Designing a nanobody against the diversity-generating retroelement protein Avd

The target, bacterial Avd: MKESPIFVKTYDYTKWLLEHTIKFPKSQRFVMAKRVEEAALNFHDLLLLAVKEDKDKKAVLNQASFELERLKHYMRLCKDLNIISLNQYEFSSKEIVGIGRLLGGWLKKLQ

The starting nanobody, numbered sequentially rather than by an antibody scheme: EVQLVESGGGLVQPGGSLRLSCAASGRDVFGYLRGWFRQAPGKGRELVASIGFFVGLKYYPDSVEGRFTISRDNAKRMVYLQMNSLRAEDTAVYYCAALYPPVGGGPSDYWGQGTQVTVSS

A model of the two together, with the target as the first chain:
Amino acid sequence: MKESPIFVKTYDYTKWLLEHTIKFPKSQRFVMAKRVEEAALNFHDLLLLAVKEDKDKKAVLNQASFELERLKHYMRLCKDLNIISLNQYEFSSKEIVGIGRLLGGWLKKLQ
Amino acid sequence: EVQLVESGGGLVQPGGSLRLSCAASGRDVFGYLRGWFRQAPGKGRELVASIGFFVGLKYYPDSVEGRFTISRDNAKRMVYLQMNSLRAEDTAVYYCAALYPPVGGGPSDYWGQGTQVTVSS
């Protein structure tokens, strides 16, 4: 697996996210910025593990799916609290959905 | 490049403990997920523990959860696996690994030579 679309999209999204969380209000950096950053980074780490793990791949990907859902909910909350703009939220939502479709396809192939 | 060297393997009775160490030398393993895998005779290599690079998320399959603990010391370039309550089915060659995302132009994965763990009465 040389150039997996899910890894490319996850890397690009995570880069975008970190570039924006640095701009979060100071009051939110220890709570909301940390939460969204951790979810995205955990998701990336779990995807990597799933590629390298043969036996437990489905369990690892299910945990990755949980992290992606957490990220989705935290980004919705960031929009509702006006920490990010509507345009930023719409971009984030579109990217998360795209990543989720790729993850869902991967999980289907394992059944 | 990067060399990974495992140590701490050996023969131990059921219920016993061992601590495996993985030393990294050569260039830095920045951005790598670190893990321990094992391979018993006639079986595929399987994950027993991993620790994420960024947040340090630890993952264990059910077969070792609660018995094995992965940890790292970045200053010493070390990764450890504490194995408690060992069982005969834990007998395997244990490998440490530094794993990198499968992206174009990225560095290769690195694997140690393995260290034998034998659990026998």
């Amino acid at each position: 697996m040389k150039e997996s679309p899910i890894f490319v999209k996850t890397y690009d999204y995570t880069k975008w996210l970190l570039e924006h969380t640095i701009k979060f209000p100071k009051s939110q950096r220890f709570v909301m910025a940390k939460r969204v950053e951790e979810a995205a980074l955990n998701f990336h780490d779990l995807l990597l593990l799933a590629v390298k793990e043969d036996k437990d791949k489905k369990a690892v990907l299910n945990q990755a799916s949980f992290e992606l859902e957490r990220l989705k909910h935290y980004m919705r909350l960031c929009k509702d609290l006006n920490i990010i703009s509507l345009n930023q939220y719409e971009f984030s939502s579109k990217e998360i959905v795209g990543i989720g479709r790729l993850l869902g396809g991967w999980l289907k192939k394992l059944q | 490049e990067v060399q990974l060297v495992e140590s701490g393997g050996g023969l131990v009775q059921p219920g016993g403990s061992l601590r495996l160490s993985c030393a990294a030398s050569g260039r830095d393993v920045f951005g790598y997920l670190r893990g321990w895998f094992r391979q018993a005779p006639g079986k595929g290599r399987e994950l027993v523990a991993s620790i994420g690079f960024f947040v340090g998320l630890k993952y264990y399959p059910d077969s070792v959860e609660g018995r094995f603990t992965i940890s790292r010391d970045n200053a010493k370039r070390m990764v450890y696996l504490q194995m408690n309550s060992l069982r005969a089915e834990d007998t395997a060659v244990y490998y440490c690994a530094a794993l990198y995302p499968p992206v174009g132009g990225g560095p290769s994965d690195y694997w140690g030579q393995g260290t034998q763990v034998t659990v026998s009465s």

All structures and binding effects described here are computed predictions, not measurements.

1. The first variant modeled is L33A, and it appears to impair binding severely. In the starting design, L33 in the binder's CDR1 lies against target D45, L48 and L49. With alanine there is no reliable pose, probably because a methyl group cannot cover those exposed leucines. The starting design remains the running best.

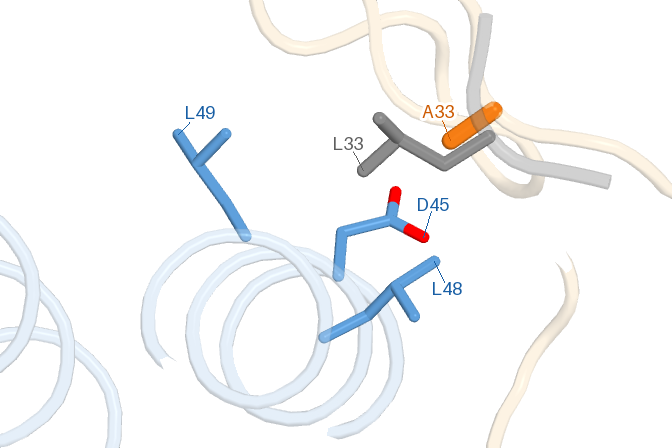
L33A beside target D45, L48 and L49, with the old side chain gray, the new one orange and target residues blue. Throughout, dashed lines are the polar contacts of just the one model drawn; the discussion ignores those that don't recur across predictions.

2. When P102S is applied in CDR3, predicted binding weakens sharply. The proline rests on target F7, whereas the serine variant cannot be placed with confidence. Serine offers the aromatic ring less nonpolar surface and also loosens the loop backbone, and either could matter. We keep the proline.

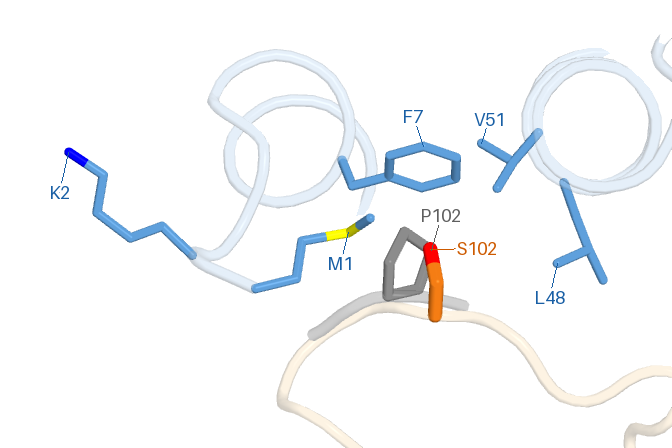
P102S with target M1, K2, F7, L48 and V51.

3. When you put V55T/V103P into the binder, predicted affinity rises. In CDR2, threonine keeps the valine's contacts with target E38 and L41, and now also packs against and hydrogen-bonds to target N42. In CDR3, V103 only grazes target K2 and F7, while P103 settles against target Y11. Both changes make chemical sense, but they arrive together, so neither can claim the gain alone. This variant becomes the running best.

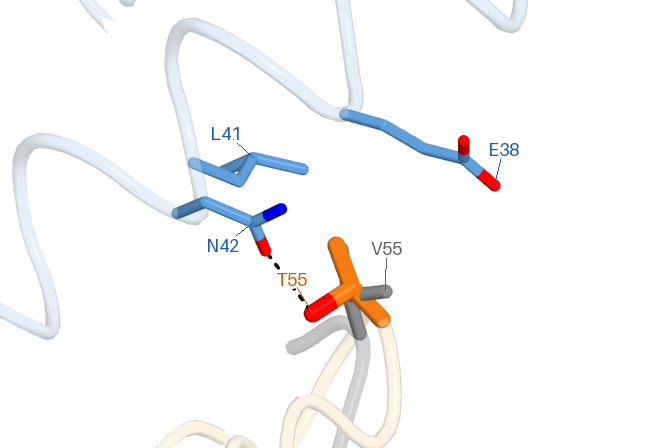
The V55T substitution with target E38, L41 and N42.

4. Next we model Y59K in CDR2, and it appears to damage binding badly. The tyrosine spreads across target L49, V60 and Q63, and with lysine no dependable complex emerges. A thin, charged chain is presumably a poor replacement for a broad ring on this largely nonpolar patch. Y59 stays.

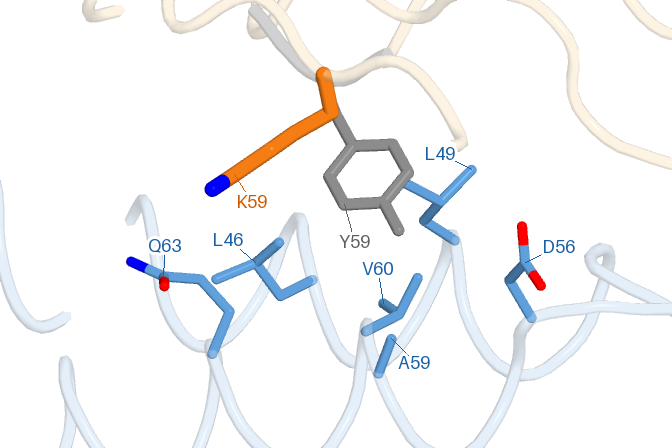
Y59K with target L46, L49, D56, A59, V60 and Q63.

5. With L33V applied, the modeled interaction weakens. In the running best, the binder's leucine touches target L48 and L49; valine touches target D45 and L48 but no longer reaches L49. The penalty is milder than with alanine, which suggests that the position needs reach as well as hydrophobicity. We retain leucine.

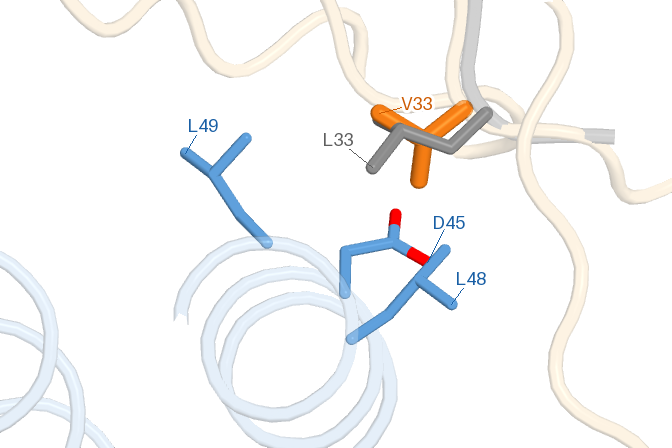
L33V with target D45, L48 and L49.

6. Put Y59N into the binder and predicted affinity falls steeply. The ring's packing against target L49, V60 and Q63 gives way to an uncertain pose. Asparagine is neutral, so charge alone is unlikely to explain the lysine result; what both replacements lack is a large aromatic surface. The running best is unchanged.

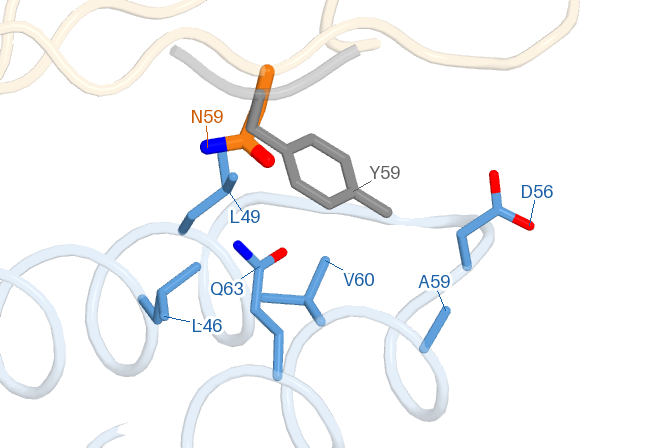
Y59N with target L46, L49, D56, A59, V60 and Q63.

7. Here the model carries G52R in CDR2, which appears to impair binding greatly. The binder's glycine just brushes target D45. You might expect arginine to pair with that carboxylate, but the variant finds no convincing pose. There may be no room for it, or the loop may depend on glycine's backbone freedom. G52 stays.

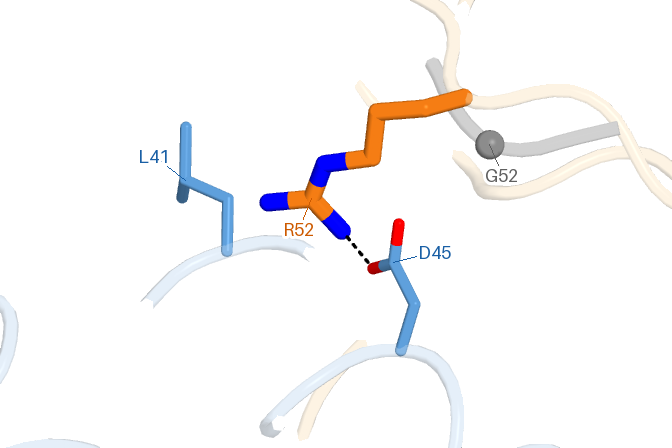
G52R with target L41 and D45.

8. When L33R is applied, binding is expected to weaken drastically. The leucine sits on target L48 and L49, and with arginine the complex is no longer well defined. Target D45 is close by, but any attraction to it probably fails to repay the cost of pushing a bulky, charged group against the leucines. We discard the substitution.

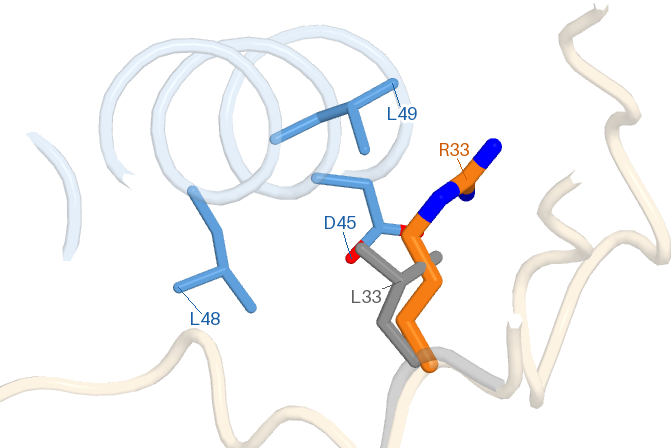
L33R, with the variant laid onto the earlier design's pose, beside target D45, L48 and L49.

9. When you put T55L into the binder, predicted affinity drops a long way. Threonine fits against target E38, L41 and N42 and hydrogen-bonds to N42; leucine yields no trustworthy pose. The starting valine manages without that bond, so leucine's greater length and different branching are the likelier trouble. T55 stays.

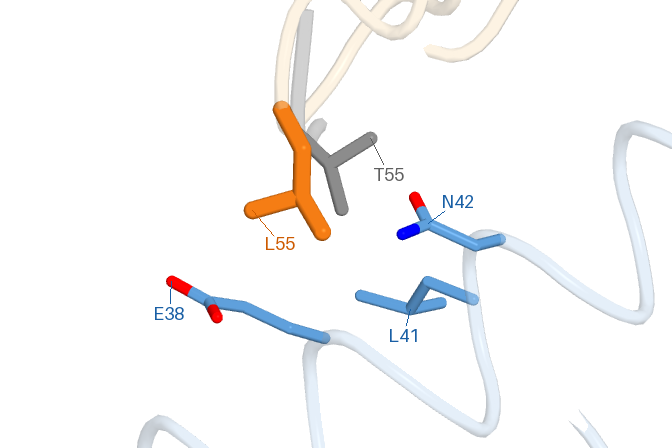
T55L with target E38, L41 and N42.

10. The substitution modeled now is L99Y in CDR3, and it appears to be very harmful to binding. The leucine packs against target K52, a lysine whose long aliphatic stem offers a good nonpolar surface. The tyrosine variant has no settled position on the target, perhaps because the rigid ring is too large for the space. We keep L99.

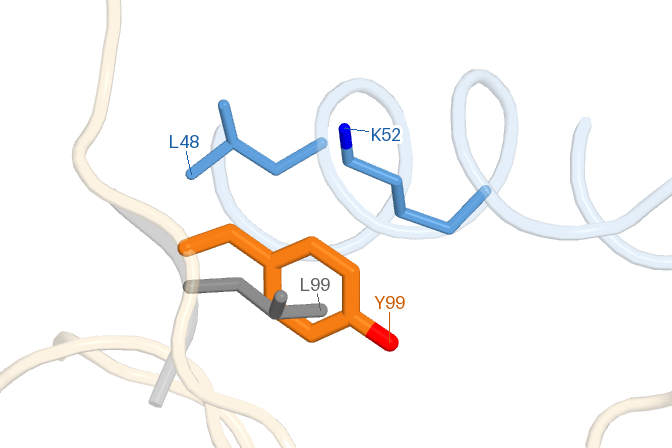
L99Y with target L48 and K52.

11. With L57K applied in CDR2, predicted binding strengthens. The leucine touches target N42 and L46, while lysine keeps only N42, and binder Y59 also loses its contact with target L49. The gains are in the framework, where binder F37 now packs on target K52 and binder R45 forms backbone hydrogen bonds with target D54. Lysine makes no salt bridge in the model, so the benefit may come from a small reseating of the whole nanobody. L57K joins the running best.

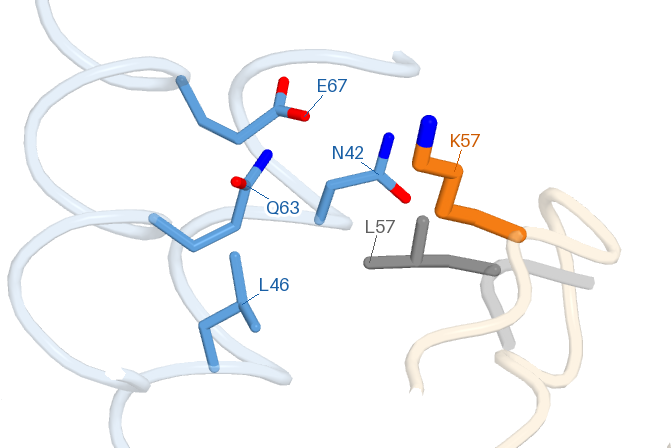
L57K with target N42, L46, Q63 and E67.

12. Put T55N into the binder and predicted affinity falls. Asparagine preserves the hydrogen bond to target N42 but gives up threonine's packing against target E38, L41 and N42. The bond alone is apparently not enough. Taken with the leucine result, this points to a site that prefers a compact, β-branched side chain, and we keep threonine.

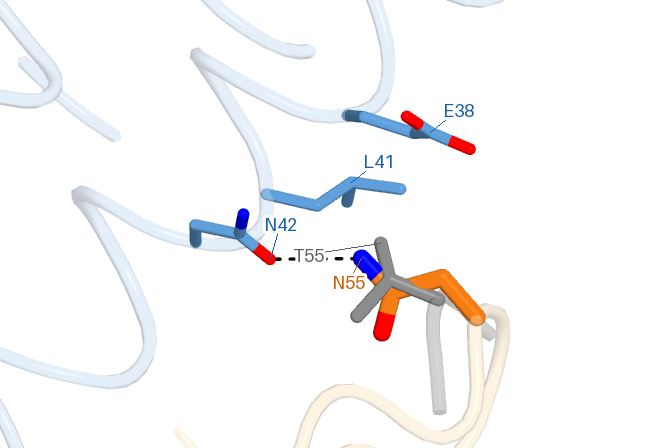
T55N with target E38, L41 and N42.

13. We now model P107I in CDR3, and it appears to enhance binding. The proline has no persistent contact with Avd, whereas isoleucine reaches target M1, F7, L48 and V51. Elsewhere, binder F37 picks up target L49 and binder D109 packs against target K52, while binder P102 loses its packing on target F7 and a backbone hydrogen bond to target H44. Covering the hydrophobic patch from position 107 seems to outweigh those losses. This variant becomes the running best.

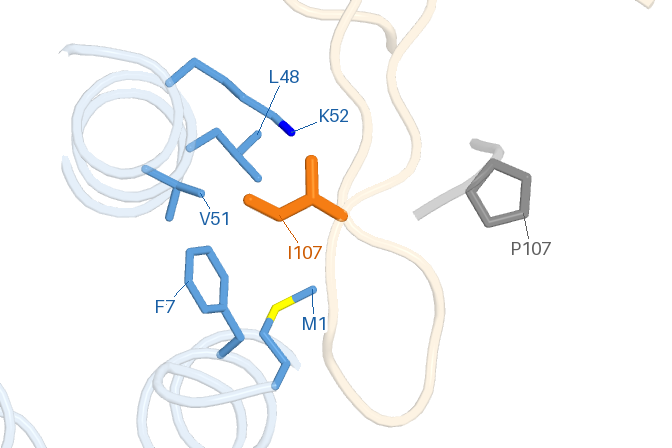
P107I, with the old binder laid onto the new pose, beside target M1, F7, L48, V51 and K52.

14. When L33R is applied again, now alongside K57 and I107, the modeled interaction weakens severely. Leucine here contacts target D45, L48 and L49, and arginine once more leaves the pose unresolved. The gains elsewhere do not rescue it, which reinforces the idea that this spot needs a fitted nonpolar side chain. L33 stays.

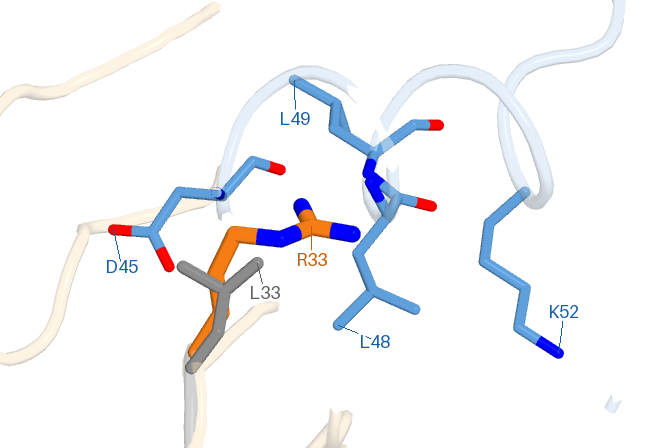
L33R with target D45, L48, L49 and K52.

15. When you put Y100E into CDR3, predicted affinity falls markedly. Both tyrosine and glutamate make only glancing contact with target L48, so the visible changes are among the neighbors. Binder P101 lets go of target H44 and L48, and binder I107 loses target V51, although binder P102 gains H44. The tyrosine may be supporting the loop shape that presents these residues. We keep it.

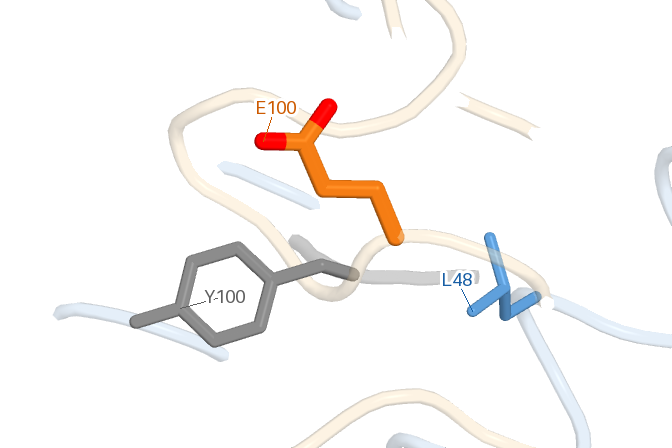
Y100E with target L48.

16. This variant carries D109I in CDR3, and in the model it appears to impair binding heavily. The aspartate packs against target K52 and forms a salt bridge with it; with isoleucine, no clear binding mode is found. Isoleucine could in principle lie along the lysine's stem, but it cannot balance the charge, which is the probable cost. D109 stays.

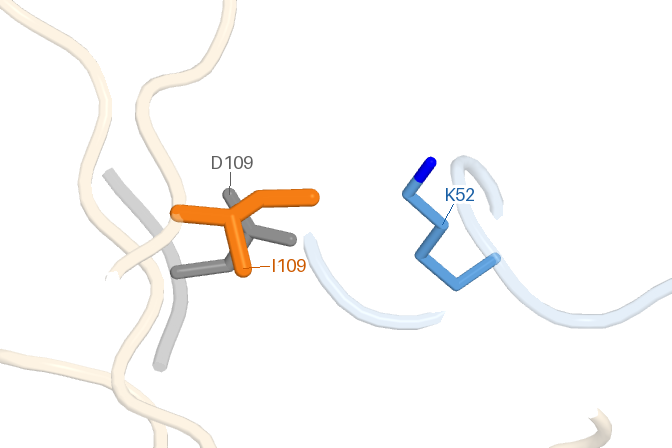
D109I with target K52.

17. With P102L applied, binding is expected to strengthen. Proline and leucine both merely skim target Y11, so the contacts do not explain the gain. The setting does differ from the serine variant, since binder position 102 stopped packing on target F7 when I107 arrived. We carry L102 into the running best.

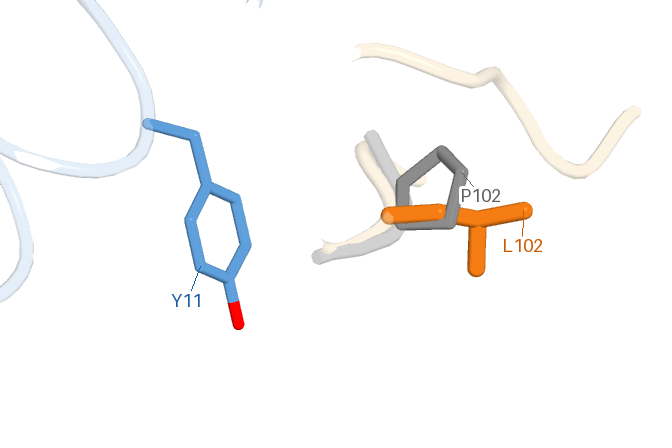
P102L with target Y11.

18. Put P103A into the binder and predicted affinity holds roughly level. Alanine packs against target Y11, as proline does. A small nonpolar group seems sufficient here, and the proline ring looks dispensable in this background. With no clear gain, the running best keeps P103.

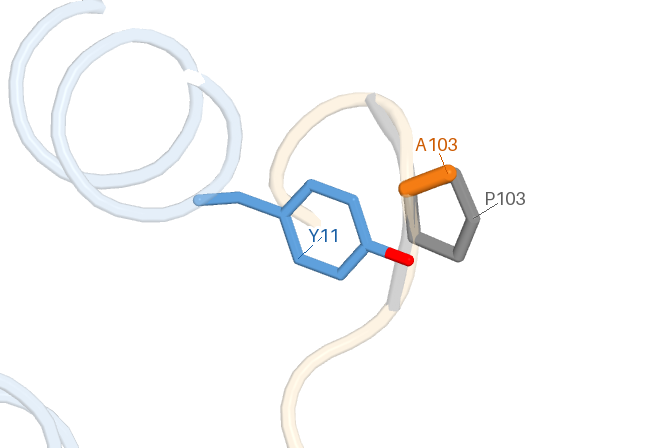
P103A with target Y11.

The best design overall comes from variant 17 and combines V55T/L57K/P102L/V103P/P107I. It is predicted to bind far better than the starting nanobody, with a confidently modeled interface.

Its sequence: EVQLVESGGGLVQPGGSLRLSCAASGRDVFGYLRGWFRQAPGKGRELVASIGFFTGKKYYPDSVEGRFTISRDNAKRMVYLQMNSLRAEDTAVYYCAALYPLPGGGISDYWGQGTQVTVSS

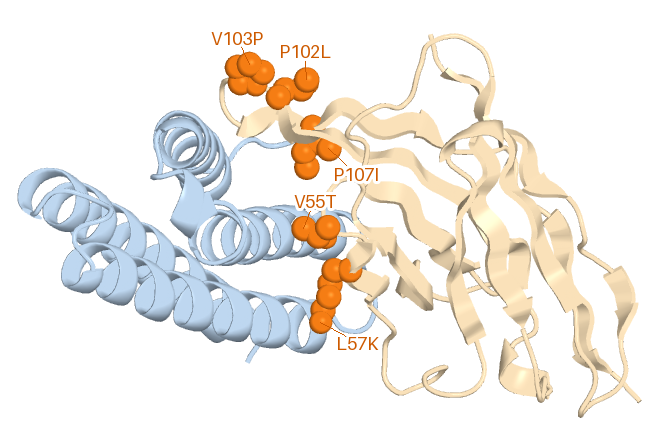
The whole final complex, with the target pale blue, the binder pale orange and the side chains that differ from the start shown as orange spheres.

What the predictions favor against Avd is well-fitted nonpolar cover for the helical surface around target L48 and L49. Binder position 33 does best as leucine, which spans both. Isoleucine at 107 extends the cover to target F7 and V51, with binder P101 against target H44 and L48. On the other side, position 59 favors tyrosine, which in the final model lies on target L46, V60 and Q63.

Target K52 is the other focus. Binder L99 and the framework residues F37 and W111 pack around it, while D109 supplies the opposite charge. Just beyond, binder R45 and L47 make backbone hydrogen bonds with the target loop at E53 and D54.

Toward the edges, position 55 favors a small β-branched residue, with threonine both packing near target L41 and hydrogen-bonding to N42. Proline or alanine serves at 103 against target Y11. Lysine at 57 and leucine at 102 are favored too, though their own contacts do not say why. Binder G52 and Y100 are worth keeping despite how little they touch.

The predictions argue against shrinking or charging position 33, swapping the ring at 59 for a polar chain, adding bulk at binder 52, 55 or 99, putting serine at 102 while it rests on target F7, placing an acid at 100, and removing the acid at 109.